User: A loop tryptophan, with an aspartate and an arginine nearby, marks this site on orotidine 5'-phosphate decarboxylase from Baumannia cicadellinicola subsp. Homalodisca coagulata.

The target: MTYDVLSAIASPIIVALDYTNISKALAFVDLISPLYCRLKIGKIMFTRFGPELIIKLQQRGFDIFLDLKYHDIPNTVAGAVSAAADLGVWMISLHAIGGEKMMAAACNALSNFGLGVPKLIAVTVLTSLSDEDLQIIGIPSTASDFAIRLAILAKNCGLDGVVCSAQEAEHIKNICGHHFTIVTPGIRLATDELGDQCRIMTVHQAQQAGVNYMVIGRPITQATKPNCRLVEILNSLKITANSVALSSN

The starting 64-residue minibinder: MSERFLKASDIAHALIVRRLFESADEEIREKFFKMSREEQEEFLIKNYKRARDVFEKMRELGLD

Predicted structure:
């Protein structure tokens, strides 16, 4: 395989899987190409199916974002990060609010890993938390300002990037550097929401703001032709998939 | 159809190489890129457990 093909398919799409049945999850991923997306496995599926699911998905060629959001005392998170890296996952999440000591311990756990070291990504402010929710738990900050503060802390600890909304992406890139990875959850497709102009702009604005990876769930997993839907998204972001003849035809 | 088609083994190789490109230092990448396809696979099988597992699984399934 040539590096030209690899460079031409730099997909920003992470498909979020949320199945209660491993056979249905595997049947779904057999409909899509690992060239067009990576996969996210969260607490629900990992609690239910564990490392076996990860191994099966990786054997099908998919890079895995293991999105367990580790949050514990430093030694425990370092051990969890090391265990996840040993599984061969591509990306691992932890909570930035766990603090500097925890994040530094996580980075140090990967310092001698070698080939295939996963990206270490900090979750900043959960999308379910409002400014008022932060005040209630004693954080005198807006969600946006706190997310930026946590991103700076994560960068200074040596993390590869953060999970944040597209709204903060440009500001975080300017402060943390253009190589700092931005992962944005909750993306909806323009084609599924023709009346939702805000969501269409969010996908393009996210790309222009420097968002590296976009997490998409049901718009892909519930599509009639999910691989075709992936190609449509890549084409709309001007990412060529022409060198690969897949079922999207 | 004169279009170029990729075999499953070519796709698996490309994805493993993408992961290497993202994580290896420049010196290892330069050495790797000078190898033949066969040498690259042998290097990955020897040095990268996930690559070994993927290539072995593909051979079991006849996708190479």
């Amino acid at each position: 395989m040539t590096y030209d093909v690899l460079s031409a398919i730099a997909s920003p799409i992470i498909v979020a899987l949320d199945y209660t049945n491993i056979s249905k999850a595997l049947a779904f991923v057999d409909l899509i190409s690992p060239l067009y997306c990576r996969l996210k496995i969260g607490k629900i599926m990992f609690t239910r199916f564990g490392p076996e699911l990860i191994i099966k998905l990786q054997q099908r060629g998919f890079d895995i974002f293991l999105d367990l959001k580790y949050h514990d005392i430093p030694n425990t998170v370092a051990g969890a990060v090391s265990a996840a890296a040993d599984l061969g996952v591509w990306m691992i999440s932890l909570h930035a609010i766990g603090g500097e000591k925890m994040m530094a311990a996580a980075c140090n756990a990967l310092s001698n890993f070698g080939l295939g070291v996963p990206k270490l990504i900090a979750v900043t402010v959960l999308t379910s938390l409002s400014d008022e929710d932060l005040q209630i738990i004693g954080i005198p900050s807006t969600a946006s300002d706190f997310a930026i503060r946590l991103a700076i802390l994560a960068k200074n600890c040596g993390l590869d990037g953060v999970v944040c909304s597209a709204q903060e992406a440009e500001h975080i890139k300017n402060i943390c550097g253009h190589h700092f990875t931005i992962v944005t959850p909750g993306i909806r497709l323009a084609t599924d929401e023709l009346g939702d102009q805000c969501r269409i702009m969010t996908v393009h604005q996210a790309q222009q703001a420097g968002v590296n990876y976009m997490v998409i769930g049901r718009p892909i997993t519930q599509a009639t032709k999910p691989n075709c839907r992936l190609v449509e998204i890549l084409n709309s972001l001007k990412i060529t998939a022409n060198s690969v003849a897949l079922s999207s035809n | 159809m004169s279009e170029r088609f990729l075999k499953a083994s070519d796709i698996a190789h490309a994805l493993i190489v993408r992961r290497l490109f993202e994580s290896a230092d420049e010196e290892i990448r330069e050495k790797f890129f000078k190898m033949s396809r066969e040498e690259q696979e042998e290097f990955l099988i020897k040095n990268y457990k996930r690559a070994r597992d993927v290539f072995e699984k593909m051979r079991e399934l006849g996708l190479d």

How are its variants judged?

Expert: Each is compared with the running best, initially the starting design. All structures and binding outcomes here are computed, not measured.

User: What does R19Y do in the binder's first helix?

Expert: Arg19 forms a salt bridge with target Asp63, lies against Trp90 and hydrogen-bonds to the backbone of Gly88, Val89 and Gly116. The substitution is predicted to destabilize the complex. No reliable pose emerges, probably because tyrosine cannot supply arginine's charge and multiple hydrogen-bond donors.

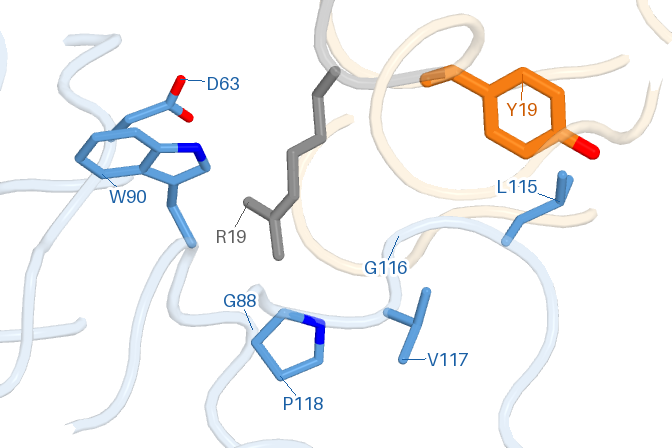
R19Y is overlaid on the earlier pose near target Asp63 and Trp90, with the old side chain gray, the new one orange and target residues blue. Dashes in these pictures mark polar contacts in a single prediction; the text follows the consensus of the predictions, so the two can differ.

User: And R18L, next door?

Expert: Arg18 pairs with target Asp63 and touches Leu6 and the like-charged Arg38. This variant underperforms in silico, and its placement is uncertain. Losing the salt bridge may cost more than relieving the repulsion gains.

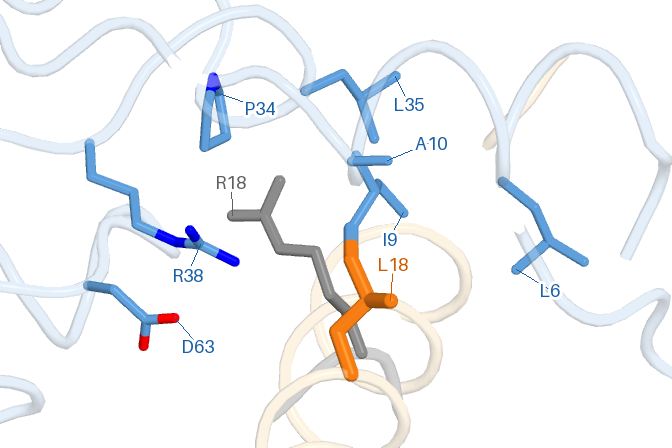
R18L is shown with target Leu6, Arg38 and Asp63.

User: What about F33K in the second helix?

Expert: Phe33 rests on target Tyr3. With lysine, the design is far more likely to bind, by the model, and becomes the running best. Lys33 has no lasting target contact, but the binder shifts. Its Arg18 gains a hydrogen bond to the target's Pro34 backbone, its Asn47 meets Leu115, and its Lys57 nears Arg60, while contacts with target Met1 and Gly116 drop away. The benefit may come from this repositioning.

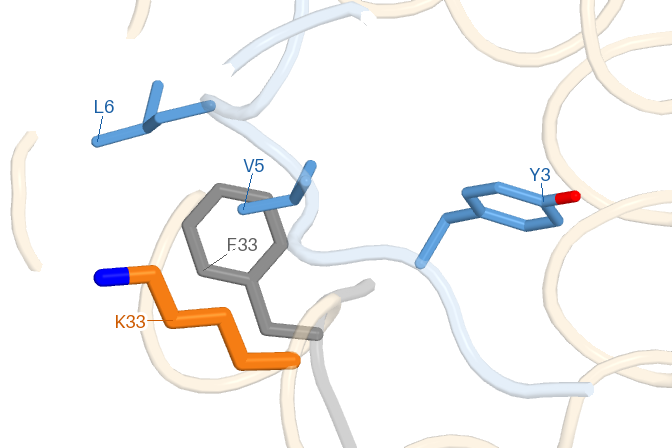
F33K appears beside target Tyr3, Val5 and Leu6.

User: With Lys33 kept, how does R18W fare?

Expert: Arg18 now hydrogen-bonds to the target backbone at Ile9, Pro34 and Leu35, besides pairing with Asp63. Tryptophan is predicted to destabilize the complex severely, leaving no dependable pose. As with leucine, hydrophobic bulk seems a poor replacement for those polar links.

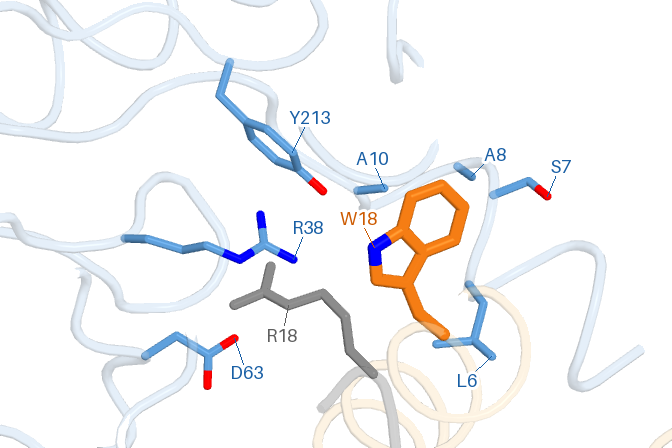
R18W is drawn near target Ala8, Arg38 and Asp63.

User: What happens with L15K?

Expert: Leu15, in the first helix, nestles against target Pro34, Leu35 and Gly61. The variant underperforms badly in silico. The model cannot place it with confidence, plausibly because burying a charge on this nonpolar patch is costly.

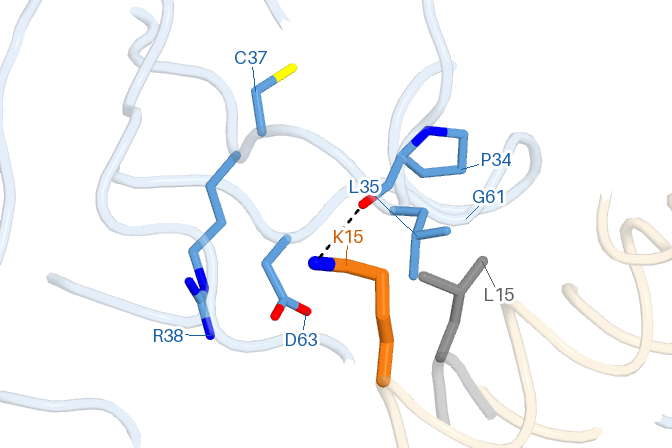
L15K is shown among target Pro34, Leu35 and Gly61.

User: And K57Y in the fourth helix?

Expert: Lys57 touches target Gln59 and Arg60, bringing two positive charges together. Tyrosine is predicted to stabilize the complex and is carried forward. In a shifted pose, it lies against target Arg60 and hydrogen-bonds to Asp30. Exchanging repulsion for a ring that can pack against arginine probably helps.

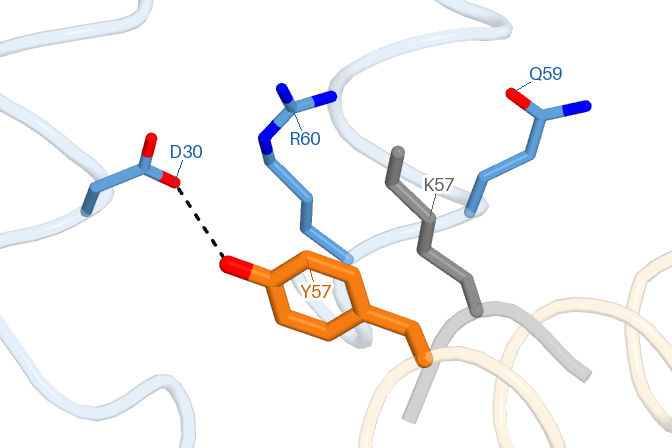
K57Y appears with target Asp30, Gln59 and Arg60.

User: What does the adjacent M58Y do?

Expert: Met58 contacts target Pro34. This variant outperforms the running best in silico and replaces it. Tyr58 hydrogen-bonds to the backbone of target Arg60, and binder Val54 meets target Gln59, although some first-helix packing is lost. The hydroxyl, a donor that methionine lacks, may explain the gain.

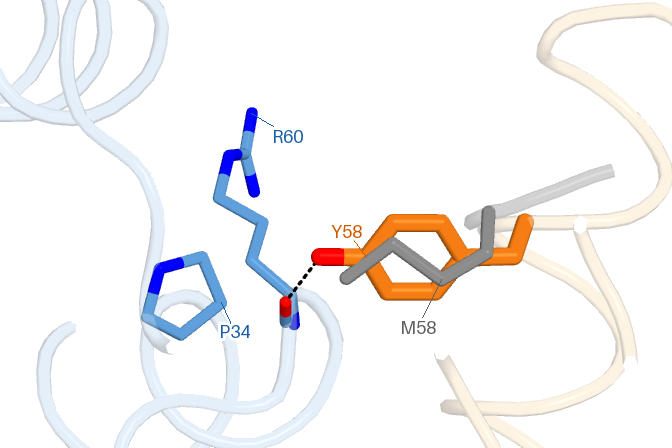
M58Y is drawn beside target Pro34 and Arg60.

User: Suppose R19Y and L20M come together?

Expert: Arg19 touches target Asp63 and Trp90 and retains its backbone hydrogen bonds, while binder Leu20 leans on target Leu115. The pair makes binding much less likely, by the model. The pose moves, with Met20 still on Leu115 but Tyr19 only grazing Asp63 and Trp90. R19Y is the likelier cause, given its earlier result, but L20M is not tested alone.

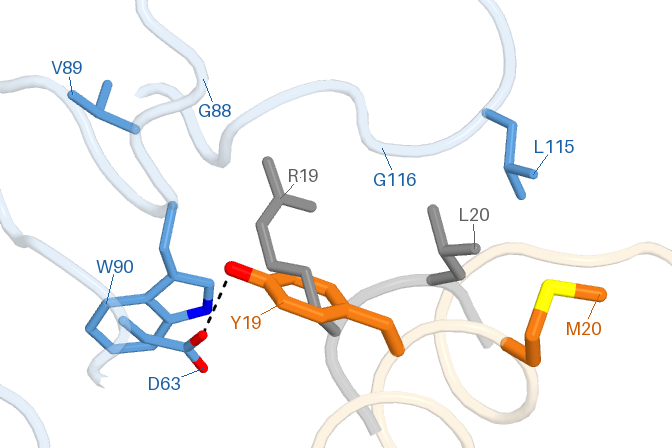
R19Y and L20M are shown with target Asp63, Trp90 and Leu115.

User: How about S23Y, in the loop after the first helix?

Expert: Ser23 has no consistent partner on the target. The variant performs about the same in silico, so serine stays. Tyr23 reaches target Lys119 and hydrogen-bonds to Tyr213, showing that added contacts need not improve a prediction.

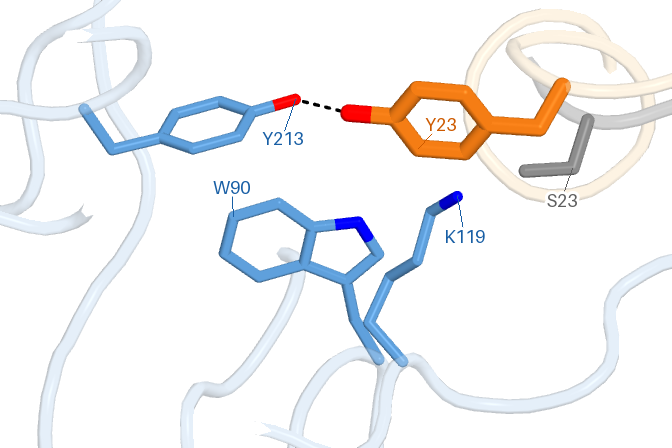
S23Y appears near target Trp90, Lys119 and Tyr213.

User: And N47H in the third helix?

Expert: Asn47 sits against target Leu115. Predicted stability hardly changes, and the substitution is not kept. Histidine touches the same leucine, apparently serving equally well.

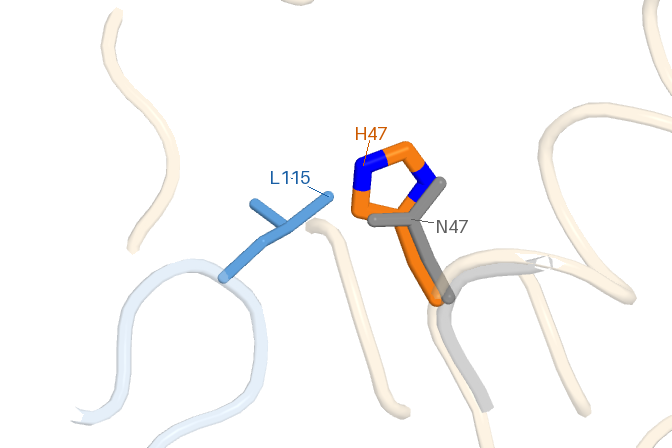
N47H is drawn with target Leu115.

User: What follows from F5A?

Expert: Phe5, early in the first helix, touches target Ala245. Binding is about as likely as before, by the model, and the running best stands. Alanine gives up the contact, which suggests that it contributes little.

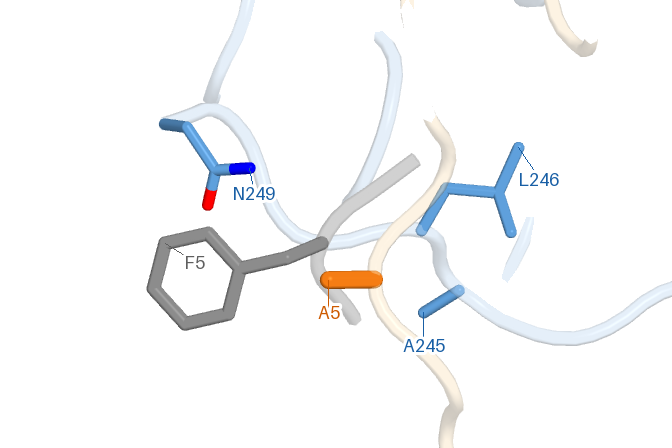
F5A is shown near target Ala245, Leu246 and Asn249.

User: What about V17N?

Expert: Val17, on the same helix, contacts target Tyr3. The variant comes out roughly level in silico and is set aside. Asn17 holds no steady contact, while binder Ser23 gains a hydrogen bond to target Lys119. These changes may be minor or may offset each other.

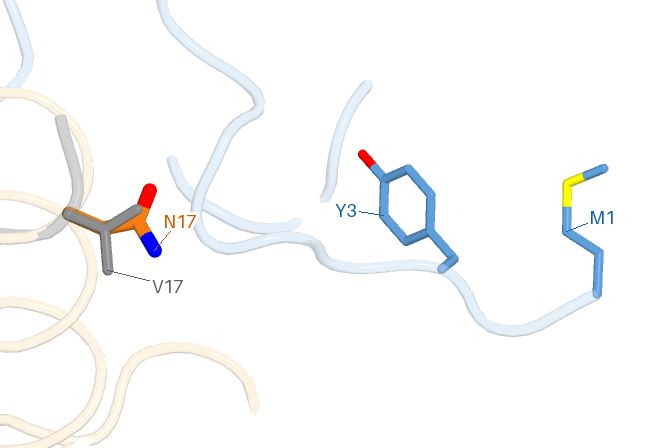
V17N appears beside target Met1 and Tyr3.

User: How does L15F compare?

Expert: Leu15 still fits against target Pro34, Leu35 and Gly61. Phenylalanine is predicted to destabilize the complex greatly. It keeps Pro34 and Gly61 but loses Leu35, and the binder moves, giving up fourth-helix contacts with target Gln58 and Gln59. Taken with L15K, this suggests that shape matters here as well as hydrophobicity.

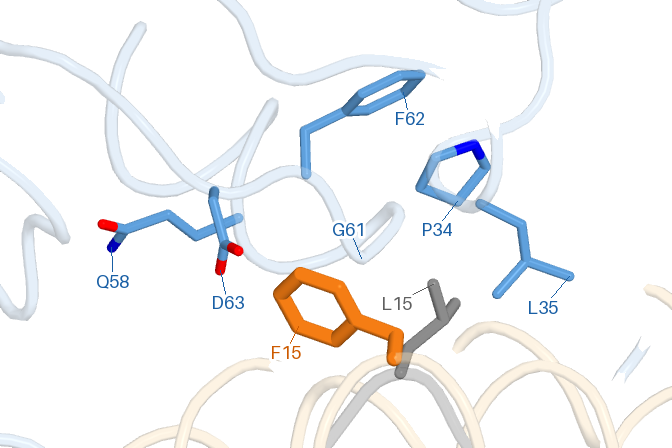
L15F is drawn among target Pro34, Leu35, Gln58 and Gly61.

User: And H13F?

Expert: His13, also in the first helix, only brushes target Tyr3. Predicted stability is essentially unchanged, so histidine remains. Phe13 finds no regular partner, consistent with a position at the interface's edge.

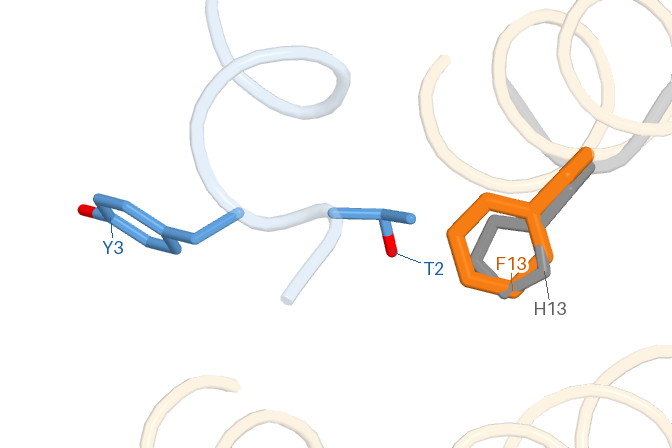
H13F is shown with target Thr2 and Tyr3.

User: What do F21L and S23D do together?

Expert: Neither Phe21, ending the first helix, nor Ser23 has a persistent target contact. This variant is more likely to bind, by the model, and both substitutions are kept. Leu21 packs against target Leu115, and Asp23 forms a salt bridge with target Lys119, though hydrogen bonds to target Leu35 and Tyr213 disappear elsewhere. Either new contact could help, and their effects cannot be separated.

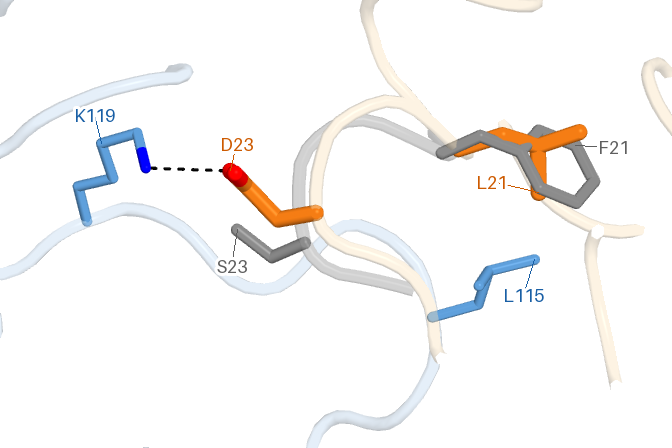
F21L and S23D appear with target Leu115 and Lys119.

User: What is the effect of Y57L?

Expert: In the running best, Tyr57 lies against target Arg60, without its earlier bond to Asp30. The leucine variant underperforms in silico. It also touches Arg60, so the contacts alone do not explain the drop. An aromatic face may suit arginine better than either leucine or lysine does.

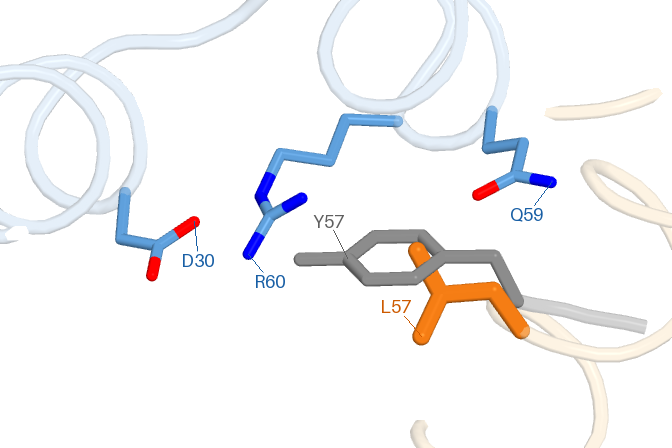
Y57L is drawn near target Asp30, Gln59 and Arg60.

User: And D53H, a helical turn away?

Expert: Asp53 touches and hydrogen-bonds to target Gln59. The model finds binding about equally likely, and aspartate stays. His53 keeps the packing without the hydrogen bond, while a shift brings binder Ala14 onto target Leu6. That bond seems dispensable.

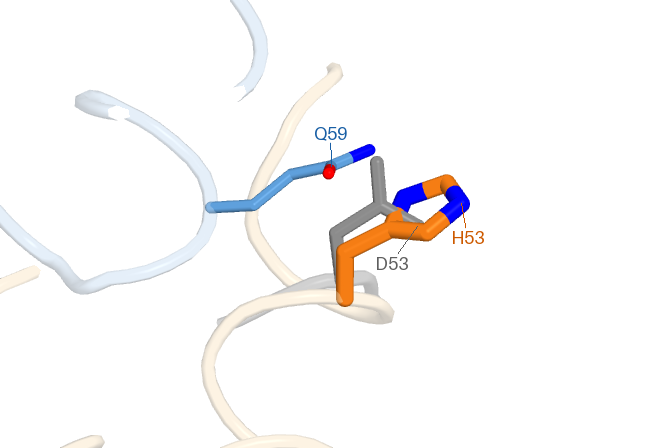
D53H is shown beside target Gln59.

User: What about A24G?

Expert: Ala24, in the loop after the first helix, makes only glancing contact with target Leu115. Glycine is predicted to destabilize the complex sharply. It has no stable contact, and the pose changes: binder Leu21 leaves target Leu115, binder Tyr48 moves onto it, and binder Lys49 loses its bond to the target's Asp86 backbone. So faint an original contact hardly explains this, but glycine's flexibility may loosen the loop.

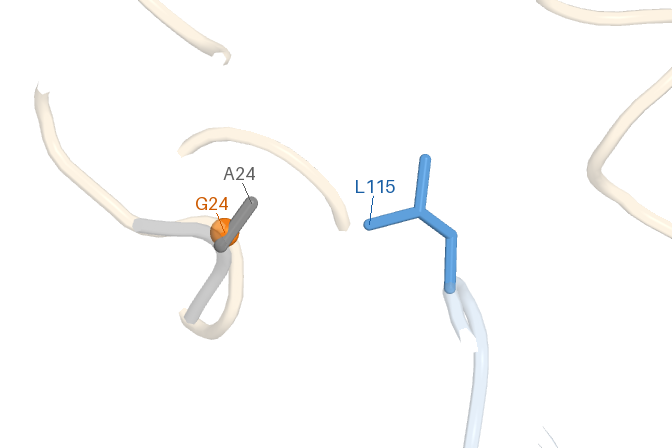
A24G appears next to target Leu115.

User: Which design is best overall, and what does this target want?

Expert: The best carries F21L, S23D, F33K, K57Y and M58Y. It far outperforms the start in silico, with a confidently predicted interface.

Its sequence: MSERFLKASDIAHALIVRRLLEDADEEIREKFKKMSREEQEEFLIKNYKRARDVFEYYRELGLD

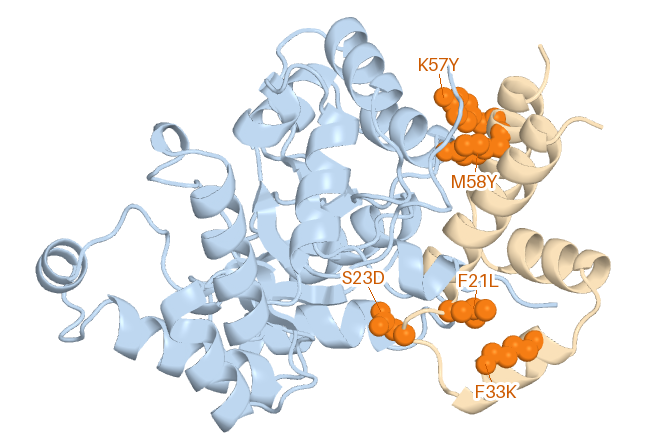
The whole final complex is shown with the target pale blue, the binder pale orange and side chains that differ from the start as orange spheres.

The predictions favor a first helix built around Leu15, Arg18 and Arg19. The leucine fits target Pro34, Leu35 and Gly61. Arg18 pairs with target Asp63, Arg19 lies on target Trp90, and both donate hydrogen bonds to the target backbone.

In the fourth helix, they favor tyrosines at binder positions 57 and 58, one against the side chain of target Arg60 and one bonded to its backbone. Lysine is preferred to phenylalanine at binder position 33, apparently through its effect on the pose. The best design also places Leu20 and Leu21 on target Leu115, and the acidic Glu22 and Asp23 opposite target Arg38 and Lys119, though their individual contributions are unresolved.

Binder positions 5, 13, 17, 47 and 53 tolerate the substitutions tried. The predictions disfavor trading either key arginine for a hydrophobic or aromatic residue, putting lysine or a bulky ring at 15, removing the ring at 57, and introducing glycine at 24.